# Designing a minibinder for a RimJ/RimL family N-acetyltransferase

## What is the target, and how does the starting design sit on it?

The target is a RimJ/RimL family protein N-acetyltransferase from Alphaproteobacteria, possibly one domain of it. Enzymes of this family move an acetyl group from acetyl-CoA onto a protein. The binder is a minibinder of 69 residues. All structures and binding effects described here are computed predictions; no measurement stands behind any of them.

Target sequence: MSATTVSDVRATVLPPVPPDLAARGLGLRPETAQDQDFLRTLYVSVRWEELAAAEWSDDAKVGFLSQQFIFQTRHYKTHYAGAAWGIITDGGDPVGRLYLHQGPSDLRIIDISLLPSHRGQGIGAGFIRAVFAQGAVAGTGVSIHVEMFNHAARRLYERLGFVQTGDDKGVHRRMDWFPPST

Starting design: MDIEKIRKLSKEQLIDLLQYYAKLFGFDEELNFSSITDKAILKHFLSDFVIYGGDDEETDEIFKKIEDE

This is the structural model for those sequences.
Amino acid sequence: MSATTVSDVRATVLPPVPPDLAARGLGLRPETAQDQDFLRTLYVSVRWEELAAAEWSDDAKVGFLSQQFIFQTRHYKTHYAGAAWGIITDGGDPVGRLYLHQGPSDLRIIDISLLPSHRGQGIGAGFIRAVFAQGAVAGTGVSIHVEMFNHAARRLYERLGFVQTGDDKGVHRRMDWFPPST
Amino acid sequence: MDIEKIRKLSKEQLIDLLQYYAKLFGFDEELNFSSITDKAILKHFLSDFVIYGGDDEETDEIFKKIEDE
């Protein structure tokens, strides 16, 4: 009768910031407890359009999504031991997150998201390419799950070189990037 | 609860479960999911309750009762 010790959990590291993003003032740092209000705001902004057809007040939408954020946070922290929990910054101000977990067969992007002010500017793509380089060094591909309704994210991931590897019958679609053969 | 069972639910079942979960977690009774017509969005919110928030015995019992009806 043996138990896995904490020393068996591999620690995931954040990628270096790509030079072109660093030149634009973007950074990447580990999150702290002081980031929780920002992360809640980010989560609400990311999921807001899913409630567009709901006939709820804005306060009700914020309250609902804030509780969903608490659920997600508890789940991530419980189930991804050793993950890297990154905050994307602009001039030191939080503007997004990058959550990674290095498994034995893949480097998983648990979550990548940006505030509305920072979307559509190549920032997400740049950080994803840094994750690709990290996966390749580790000898693994990179994986992500995309909501079935999120066609814009799916198209972006396809342009970056992800391919669908899971079926499209569930809640999310699994996509993987495989390092090029040498 | 097996997340794959969400795939089989009708829109009406998705809305009923979402209304039940919202009440269970103390949201305002006036919250109404019935105006959301996109099943993929409804499934995504339901999966949040199941995967992230409903990891307990009460949640599993709720799904079992609904599946049995």

The binder lays its third helix and the loop before it across the target. Phe45 is the most buried-looking contact, touching the target's Arg47, Glu50, Leu51, Phe64 and Leu65. Beside it, His44 hydrogen-bonds to Arg47 and Glu50, and Asp48 forms a salt bridge with Arg47. In the loop, Leu31 and Phe33 rest on the target's Trp56, and Ser35 hydrogen-bonds to the backbone of the target's Ala53. Phe25, Phe49 and Tyr52 gather around the target's Phe71.

Each round below tests mutations on the parent, the best design so far.

## Round 1: L31W/H44Y

What does L31W/H44Y do to the interaction with the target, with one mutation in the loop and the other in helix 3?

Result: It is predicted to loosen the interaction, so the parent stays. Trp31 keeps Trp56 and adds Phe64, Gln67 and a hydrogen bond to the backbone of Ala60. Tyr44 still touches Glu147 and Phe149 but loses His44's hydrogen bonds to Arg47 and Glu50. That lost polar pairing may outweigh the larger loop contact, though the round cannot separate the two.

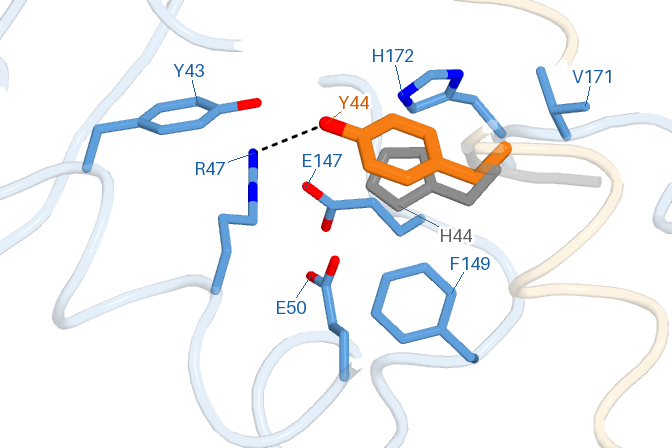
H44Y with the old side chain in gray, the new one in orange and target residues Arg47, Glu50, Glu147, Phe149 and His172 among those in blue. In every panel, a dashed line is a polar contact in that particular model; some don't hold up in repeat predictions, and the text doesn't count them.

## Round 2: A40Q/G53A

Does A40Q/G53A, at two positions in helix 3, reduce the binder's affinity for the target?

Result: No, the predicted affinity increases, and both mutations carry forward into a new parent. Ala40 touches only the target's Phe149; the longer Gln40 reaches Met148 as well. Gly53 is barely in contact with Phe71, while Ala53 rests against it. Extra side-chain surface at both places is a likely reason, with the credit shared.

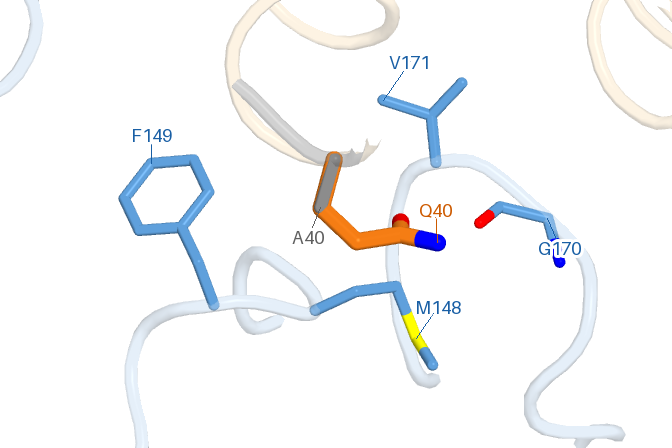
A40Q, shown with target residues Met148, Phe149, Gly170 and Val171.

## Round 3: L31F/A53Q

If the binder carried L31F in the loop and A53Q in helix 3, would its binding to the target get stronger?

Result: No, it is expected to weaken instead, and the parent is kept. Phe31 holds Trp56 and adds Ala60 and Phe64, and the neighboring Glu30 gains hydrogen bonds to Trp56 and Ser57. Gln53, however, loses Ala53's contact with Phe71. A polar side chain probably suits that aromatic neighbor less well, but L31F may also contribute.

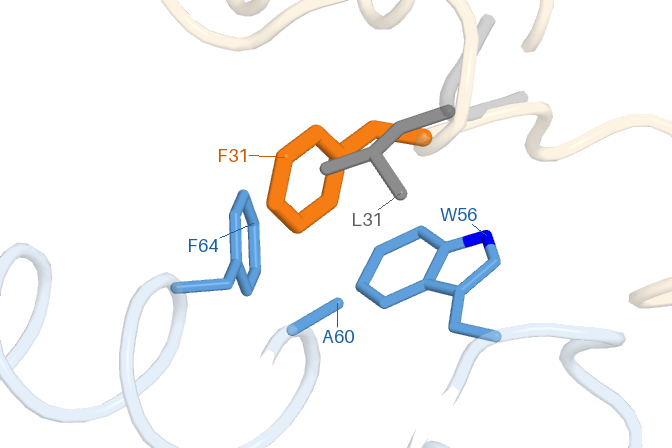
L31F, shown with target residues Trp56, Ala60 and Phe64.

## Round 4: E29M/H44Y

What does E29M/H44Y do to the interaction, given that residue 29 is in a loop and residue 44 in helix 3?

Result: The model has it loosening the interaction severely, so the parent remains. Neither Glu29 nor Met29 has a steady contact with the target. Tyr44 gains a hydrogen bond to Glu147 and touches His172, but gives up the hydrogen bonds to Arg47 and Glu50. Losing that pair is the likelier cause, although E29M could matter in ways the contacts do not show.

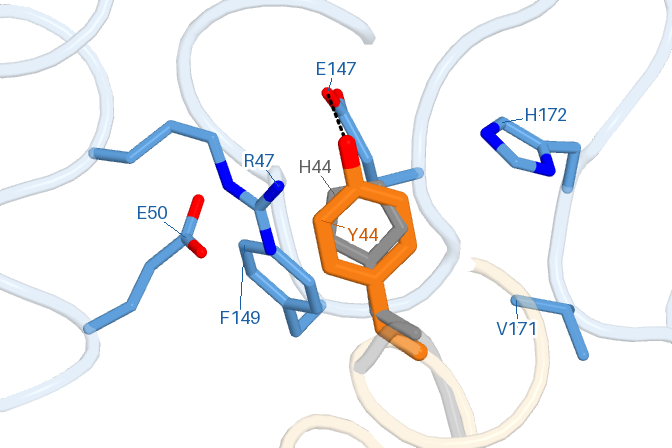
H44Y, shown with target residues Arg47, Glu50, Glu147, Phe149, Val171 and His172.

## Round 5: N32D/H44Y

Does N32D/H44Y, a loop mutation joined to one in helix 3, reduce the binder's affinity for the target?

Result: Yes, the predicted affinity falls by a large margin, and the parent holds its place. Residue 32 meets Trp56 through a backbone hydrogen bond, which survives the change to aspartate. At residue 44, the hydrogen bonds to Arg47 and Glu50 again give way to one with Glu147. Ala53 also loses Phe71. The contacts point toward H44Y more than N32D, without proving it.

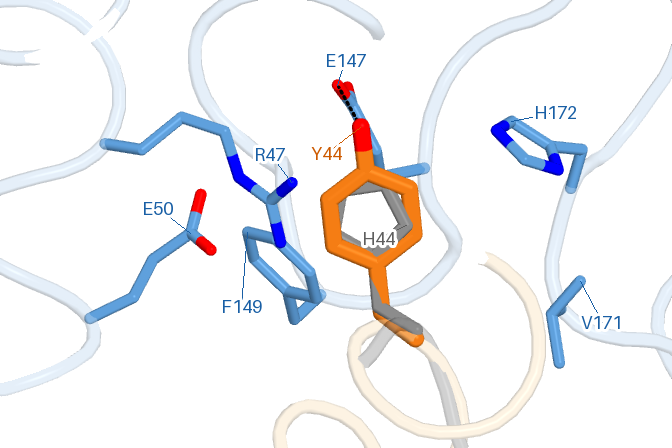
H44Y, shown with target residues Arg47, Glu50, Glu147, Phe149, Val171 and His172.

## Round 6: F25L/D38E

If the binder carried F25L in helix 2 and D38E in the loop before helix 3, would its binding get stronger?

Result: No, the prediction is weaker binding, and the parent is unchanged. Leu25 still touches Phe71, but it replaces an aromatic ring with a smaller aliphatic group, which may make a poorer partner. Asp38 only grazes Phe149, and Glu38 has no steady contact. Phe27 picks up Gly63, evidently without making up the difference.

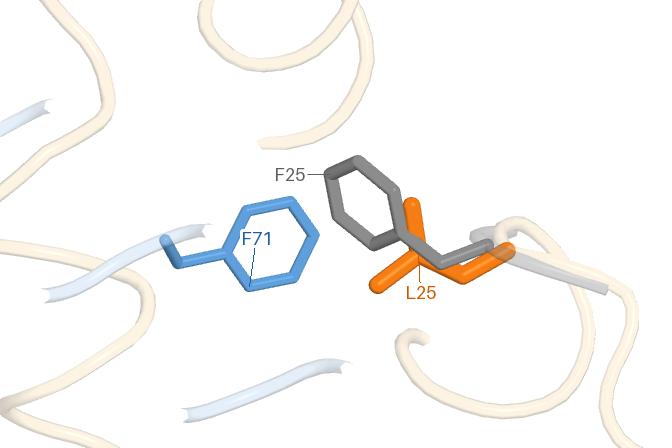
F25L, shown with target residue Phe71.

## Round 7: R7M/L31V

What does R7M/L31V do to the interaction, with residue 7 in helix 1 and residue 31 in the loop?

Result: Nothing notable; the interaction is predicted to hold, and the parent stays. Arg7 has a salt bridge with Asp167 and rests on Lys169. Met7 loses the charge pairing but touches Lys169, Gly170 and Val171. Val31 keeps Trp56, and Glu30 gains hydrogen bonds to Trp56 and Ser57. New contacts may simply offset the lost salt bridge.

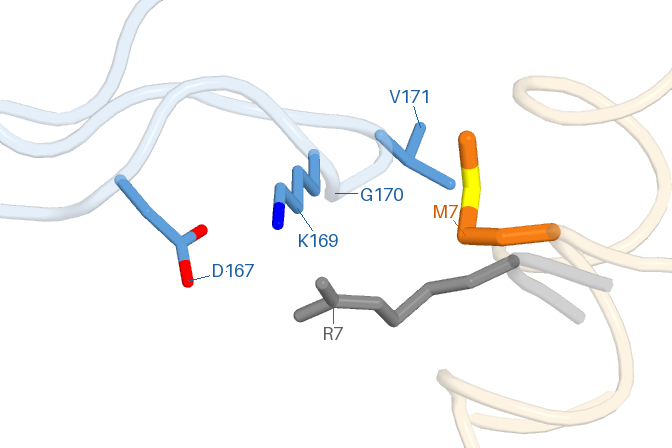
R7M, shown with target residues Asp167, Lys169, Gly170 and Val171.

## Round 8: F25V/F45N

Does F25V/F45N, which alters one residue in helix 2 and one in helix 3, reduce the binder's affinity for the target?

Result: Yes, the modelled affinity drops heavily, and the parent is retained. Phe45 spans Arg47, Glu50, Leu51, Phe64 and Leu65; Asn45 keeps only Arg47, through a hydrogen bond. Val25 is left barely in contact with Phe71. The small, polar Asn45 probably cannot replace the broad greasy contact, though both mutations remove something.

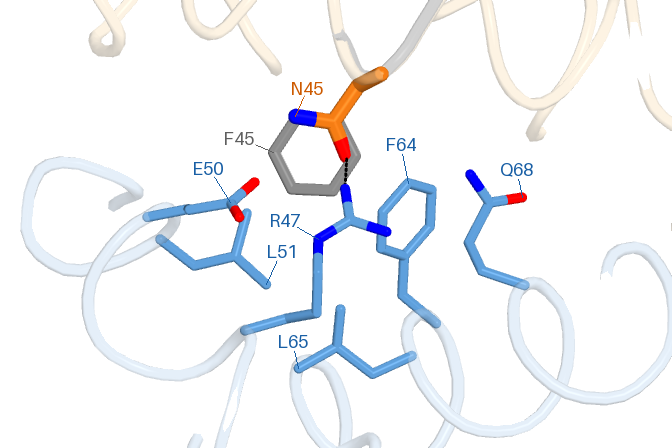
F45N, shown with target residues Arg47, Glu50, Leu51, Phe64, Leu65 and Gln68.

## Round 9: F27A/H44Y

If the binder carried F27A in the loop after helix 2 and H44Y in helix 3, would its binding get stronger?

Result: No, it is predicted to become much weaker, so the parent goes on unchanged. Phe27 covers Phe64 and Gln67, and Ala27 reaches neither. Tyr44 once more trades the hydrogen bonds to Arg47 and Glu50 for one to Glu147, and Arg7 loses its salt bridge with Asp167. Lost aromatic surface and lost polar pairing could both contribute.

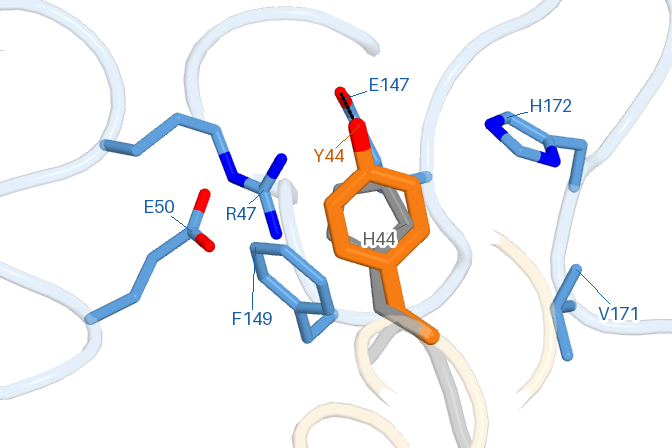
H44Y, shown with target residues Arg47, Glu50, Glu147, Phe149, Val171 and His172.

## Round 10: I36V/H44K

What does I36V/H44K do to the interaction, with Ile36 in the loop and His44 in helix 3?

Result: It loosens the interaction greatly, according to the prediction, and the parent stands. Val36 still touches the target's Ala54. Lys44 loses both hydrogen bonds and puts a positive charge near the target's Arg47, so repulsion is a reasonable explanation. Ser35's hydrogen bond to the target's Ala53 and Arg7's salt bridge also disappear.

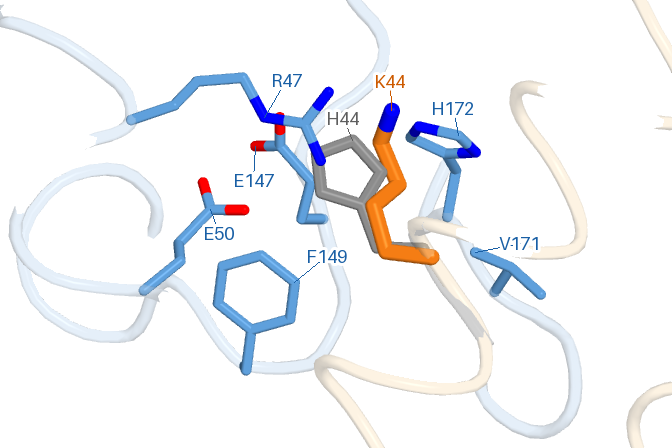
H44K, shown with target residues Arg47, Glu50, Glu147, Phe149, Val171 and His172.

## Round 11: S47T/A53E

Does S47T/A53E, with both mutations in helix 3, reduce the binder's affinity for the target?

Result: Yes, affinity is expected to decrease, and the parent is not replaced. Thr47 keeps Ser47's contact with Val171. Glu53 keeps Phe71 and even gains a salt bridge with Arg74, while Ile51 loses His75. The gained charge pair would suggest improvement, so the contacts do not really explain this result.

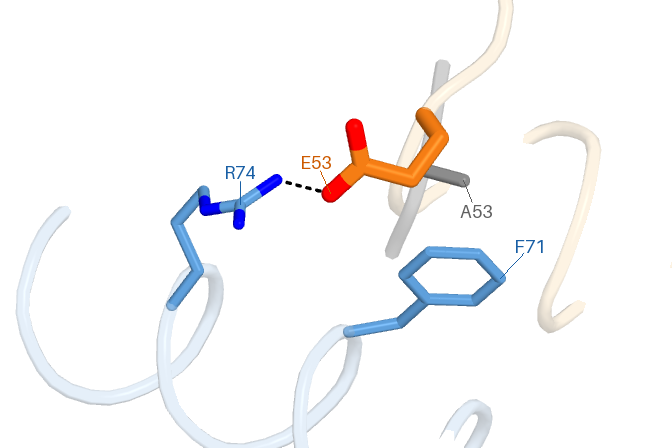
A53E, shown with target residues Phe71 and Arg74.

## Round 12: F27W/F45N

If the binder carried F27W in the loop and F45N in helix 3, would its binding get stronger?

Result: No, the computed effect is a large weakening, and the parent survives. Trp27 holds the same neighbors as Phe27, Phe64 and Gln67. Asn45 again keeps a hydrogen bond to Arg47 but loses the rest of Phe45's wide contact, and Ala53 comes away from Phe71. The loss of hydrophobic surface at residue 45 is the more visible reason.

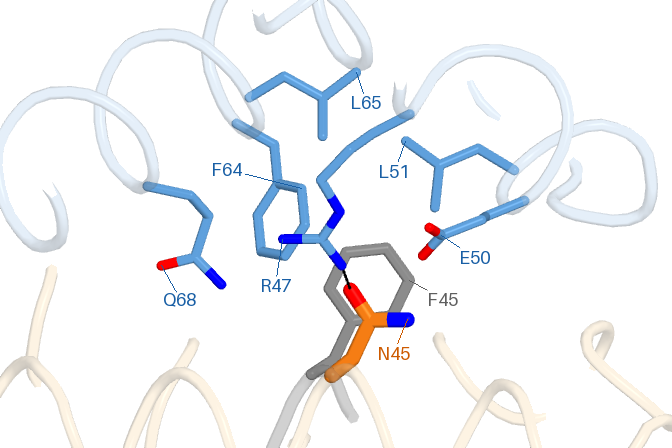
F45N, shown with target residues Arg47, Glu50, Leu51, Phe64, Leu65 and Gln68.

## Round 13: K43F/F45V

What does K43F/F45V, a pair of changes close together in helix 3, do to the interaction?

Result: It is predicted to loosen the interaction strongly, leaving the parent in place. Lys43 only skims Lys169 and Val171, and Phe43 finds no steady partner. Val45 is hydrophobic but small, and it keeps just Phe64 from Phe45's set. His44 also loses its hydrogen bond to Arg47. Size, not only greasiness, seems to matter at residue 45.

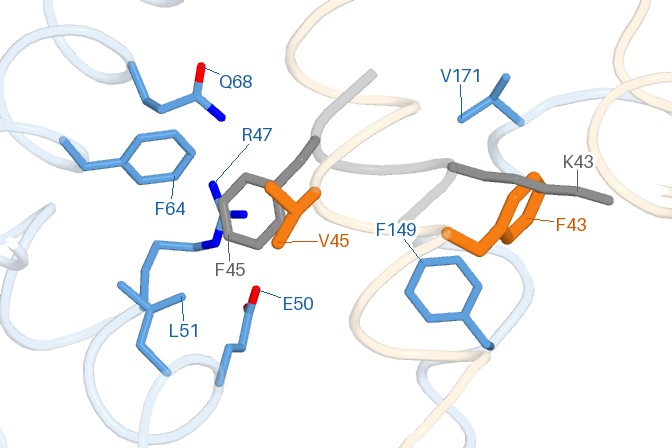
F45V and K43F, shown with target residues Arg47, Glu50, Leu51, Phe64, Gln68, Phe149 and Val171.

## Round 14: F25V/A53I

Does F25V/A53I, one mutation in helix 2 and one in helix 3, reduce the binder's affinity for the target?

Result: No, the predicted affinity is steady, and the parent is kept. Val25 and Ile53 both touch Phe71, as Phe25 and Ala53 do. Phe49 exchanges Phe71 for Gln68, and Phe27 gains Gly63. The larger Ile53 may compensate for the smaller Val25, but the pair cannot show this.

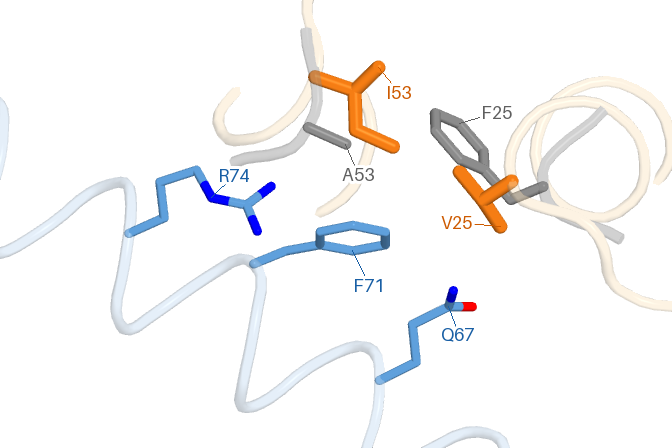
F25V and A53I, shown with target residues Gln67, Phe71 and Arg74.

## Round 15: S35G/D48E

If the binder carried S35G in the loop and D48E in helix 3, would its binding get stronger?

Result: No, it is modelled as weaker, and the parent continues. Gly35 has no side chain to hydrogen-bond with the target's Ala53 backbone or to cover Glu55. Glu48 preserves the salt bridge with Arg47 but swaps a hydrogen bond to Gln68 for one to Tyr43. With the charge pair intact, the loss at residue 35 is a plausible reason, not an isolated one.

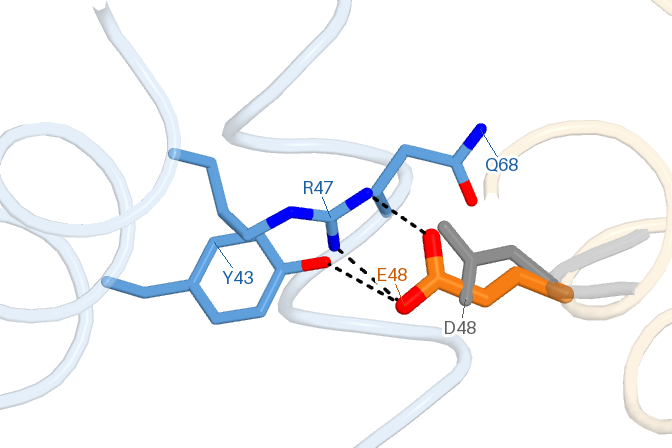
D48E, shown with target residues Tyr43, Arg47 and Gln68.

## Round 16: G54A/T59N

What does G54A/T59N do to the interaction, with residue 54 in the loop after helix 3 and residue 59 in helix 4?

Result: It tightens the interaction, by prediction, and both mutations join the new parent. Neither position touches the target before or after. Phe27 gains Phe71, while Phe49 loses Phe71 and Ile51 loses His75, so the contacts do not account for the gain. Alanine is less flexible than glycine, and a steadier loop is one possibility.

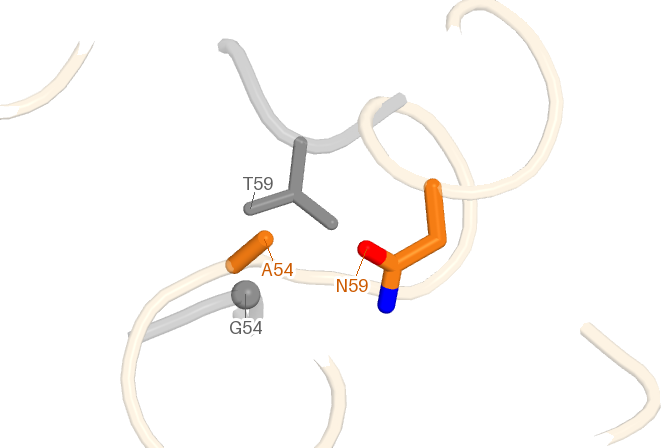
G54A and T59N, with no target residue close enough to be drawn.

## Round 17: H44Y/F45Q

Does H44Y/F45Q, which changes two adjacent residues of helix 3, reduce the binder's affinity for the target?

Result: Yes, affinity is predicted to decrease, and the parent remains. Tyr44 loses the hydrogen bonds to Arg47 and Glu50 and finds one with Asn150. Gln45 hydrogen-bonds to Glu50 but gives up Phe45's broad contact. Polar replacements probably cannot recover that hydrophobic surface, though the two losses are tangled together.

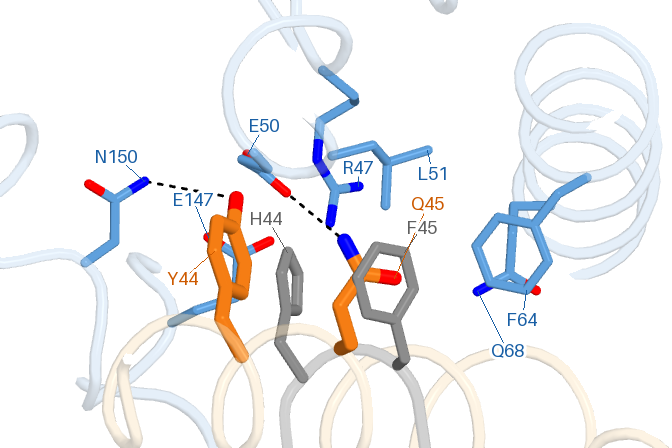
H44Y and F45Q, shown with target residues Arg47, Glu50, Leu51, Phe64, Gln68, Glu147 and Asn150.

## Round 18: I3L/N32D

If the binder carried I3L in helix 1 and N32D in the loop, would its binding get stronger?

Result: No, binding is expected to stay about the same, and the parent is not displaced. Leu3 barely reaches Lys169, where Ile3 has no steady contact. Asp32 keeps the backbone hydrogen bond to Trp56, which probably explains why the side-chain change matters little.

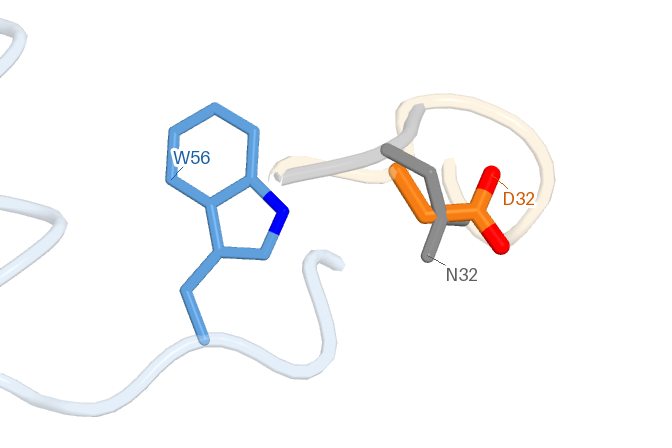
N32D, shown with target residue Trp56.

## Which design comes out ahead?

The best design is the parent from round 16, carrying A40Q/G53A/G54A/T59N. It is predicted to bind far better than the starting design.

Final design: MDIEKIRKLSKEQLIDLLQYYAKLFGFDEELNFSSITDKQILKHFLSDFVIYAADDEENDEIFKKIEDE

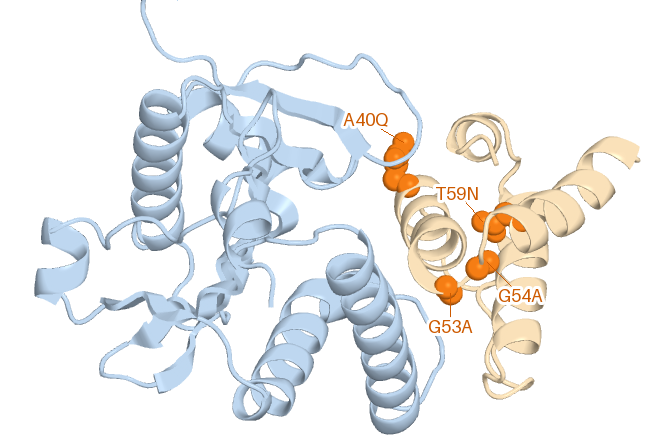
The whole final complex, with the target in pale blue, the binder in pale orange and the side chains that differ from the start as orange spheres.

## What does this target want from a binder?

The predictions favor a large aromatic residue at 45, set among the target's Arg47, Glu50, Leu51, Phe64 and Leu65. Asparagine, glutamine and valine all accompany losses there, always beside another mutation. At 44, they favor histidine, which hydrogen-bonds to both Arg47 and Glu50. Tyrosine does poorly with every partner tried, and lysine adds a like charge near Arg47. An acidic residue at 48 pairs with that same arginine.

Around Phe71, a small hydrophobic residue at 53 looks suitable: alanine arrives with a gain and isoleucine with no clear change, whereas glutamine and glutamate come with losses. Phenylalanine at 25 is a sound default, though valine is tolerated in one pairing. Phenylalanine at 27 is also worth keeping, since both replacements appear in much weaker pairs.

In the loop, residue 31 needs a hydrophobic side chain against Trp56, but larger rings bring no gain in the pairs tried. Residue 32 works through its backbone, so its side chain has some freedom. Serine at 35 is best kept for its hydrogen bond to the target's Ala53.

More contacts do not guarantee a better prediction, and residues away from the interface can matter too.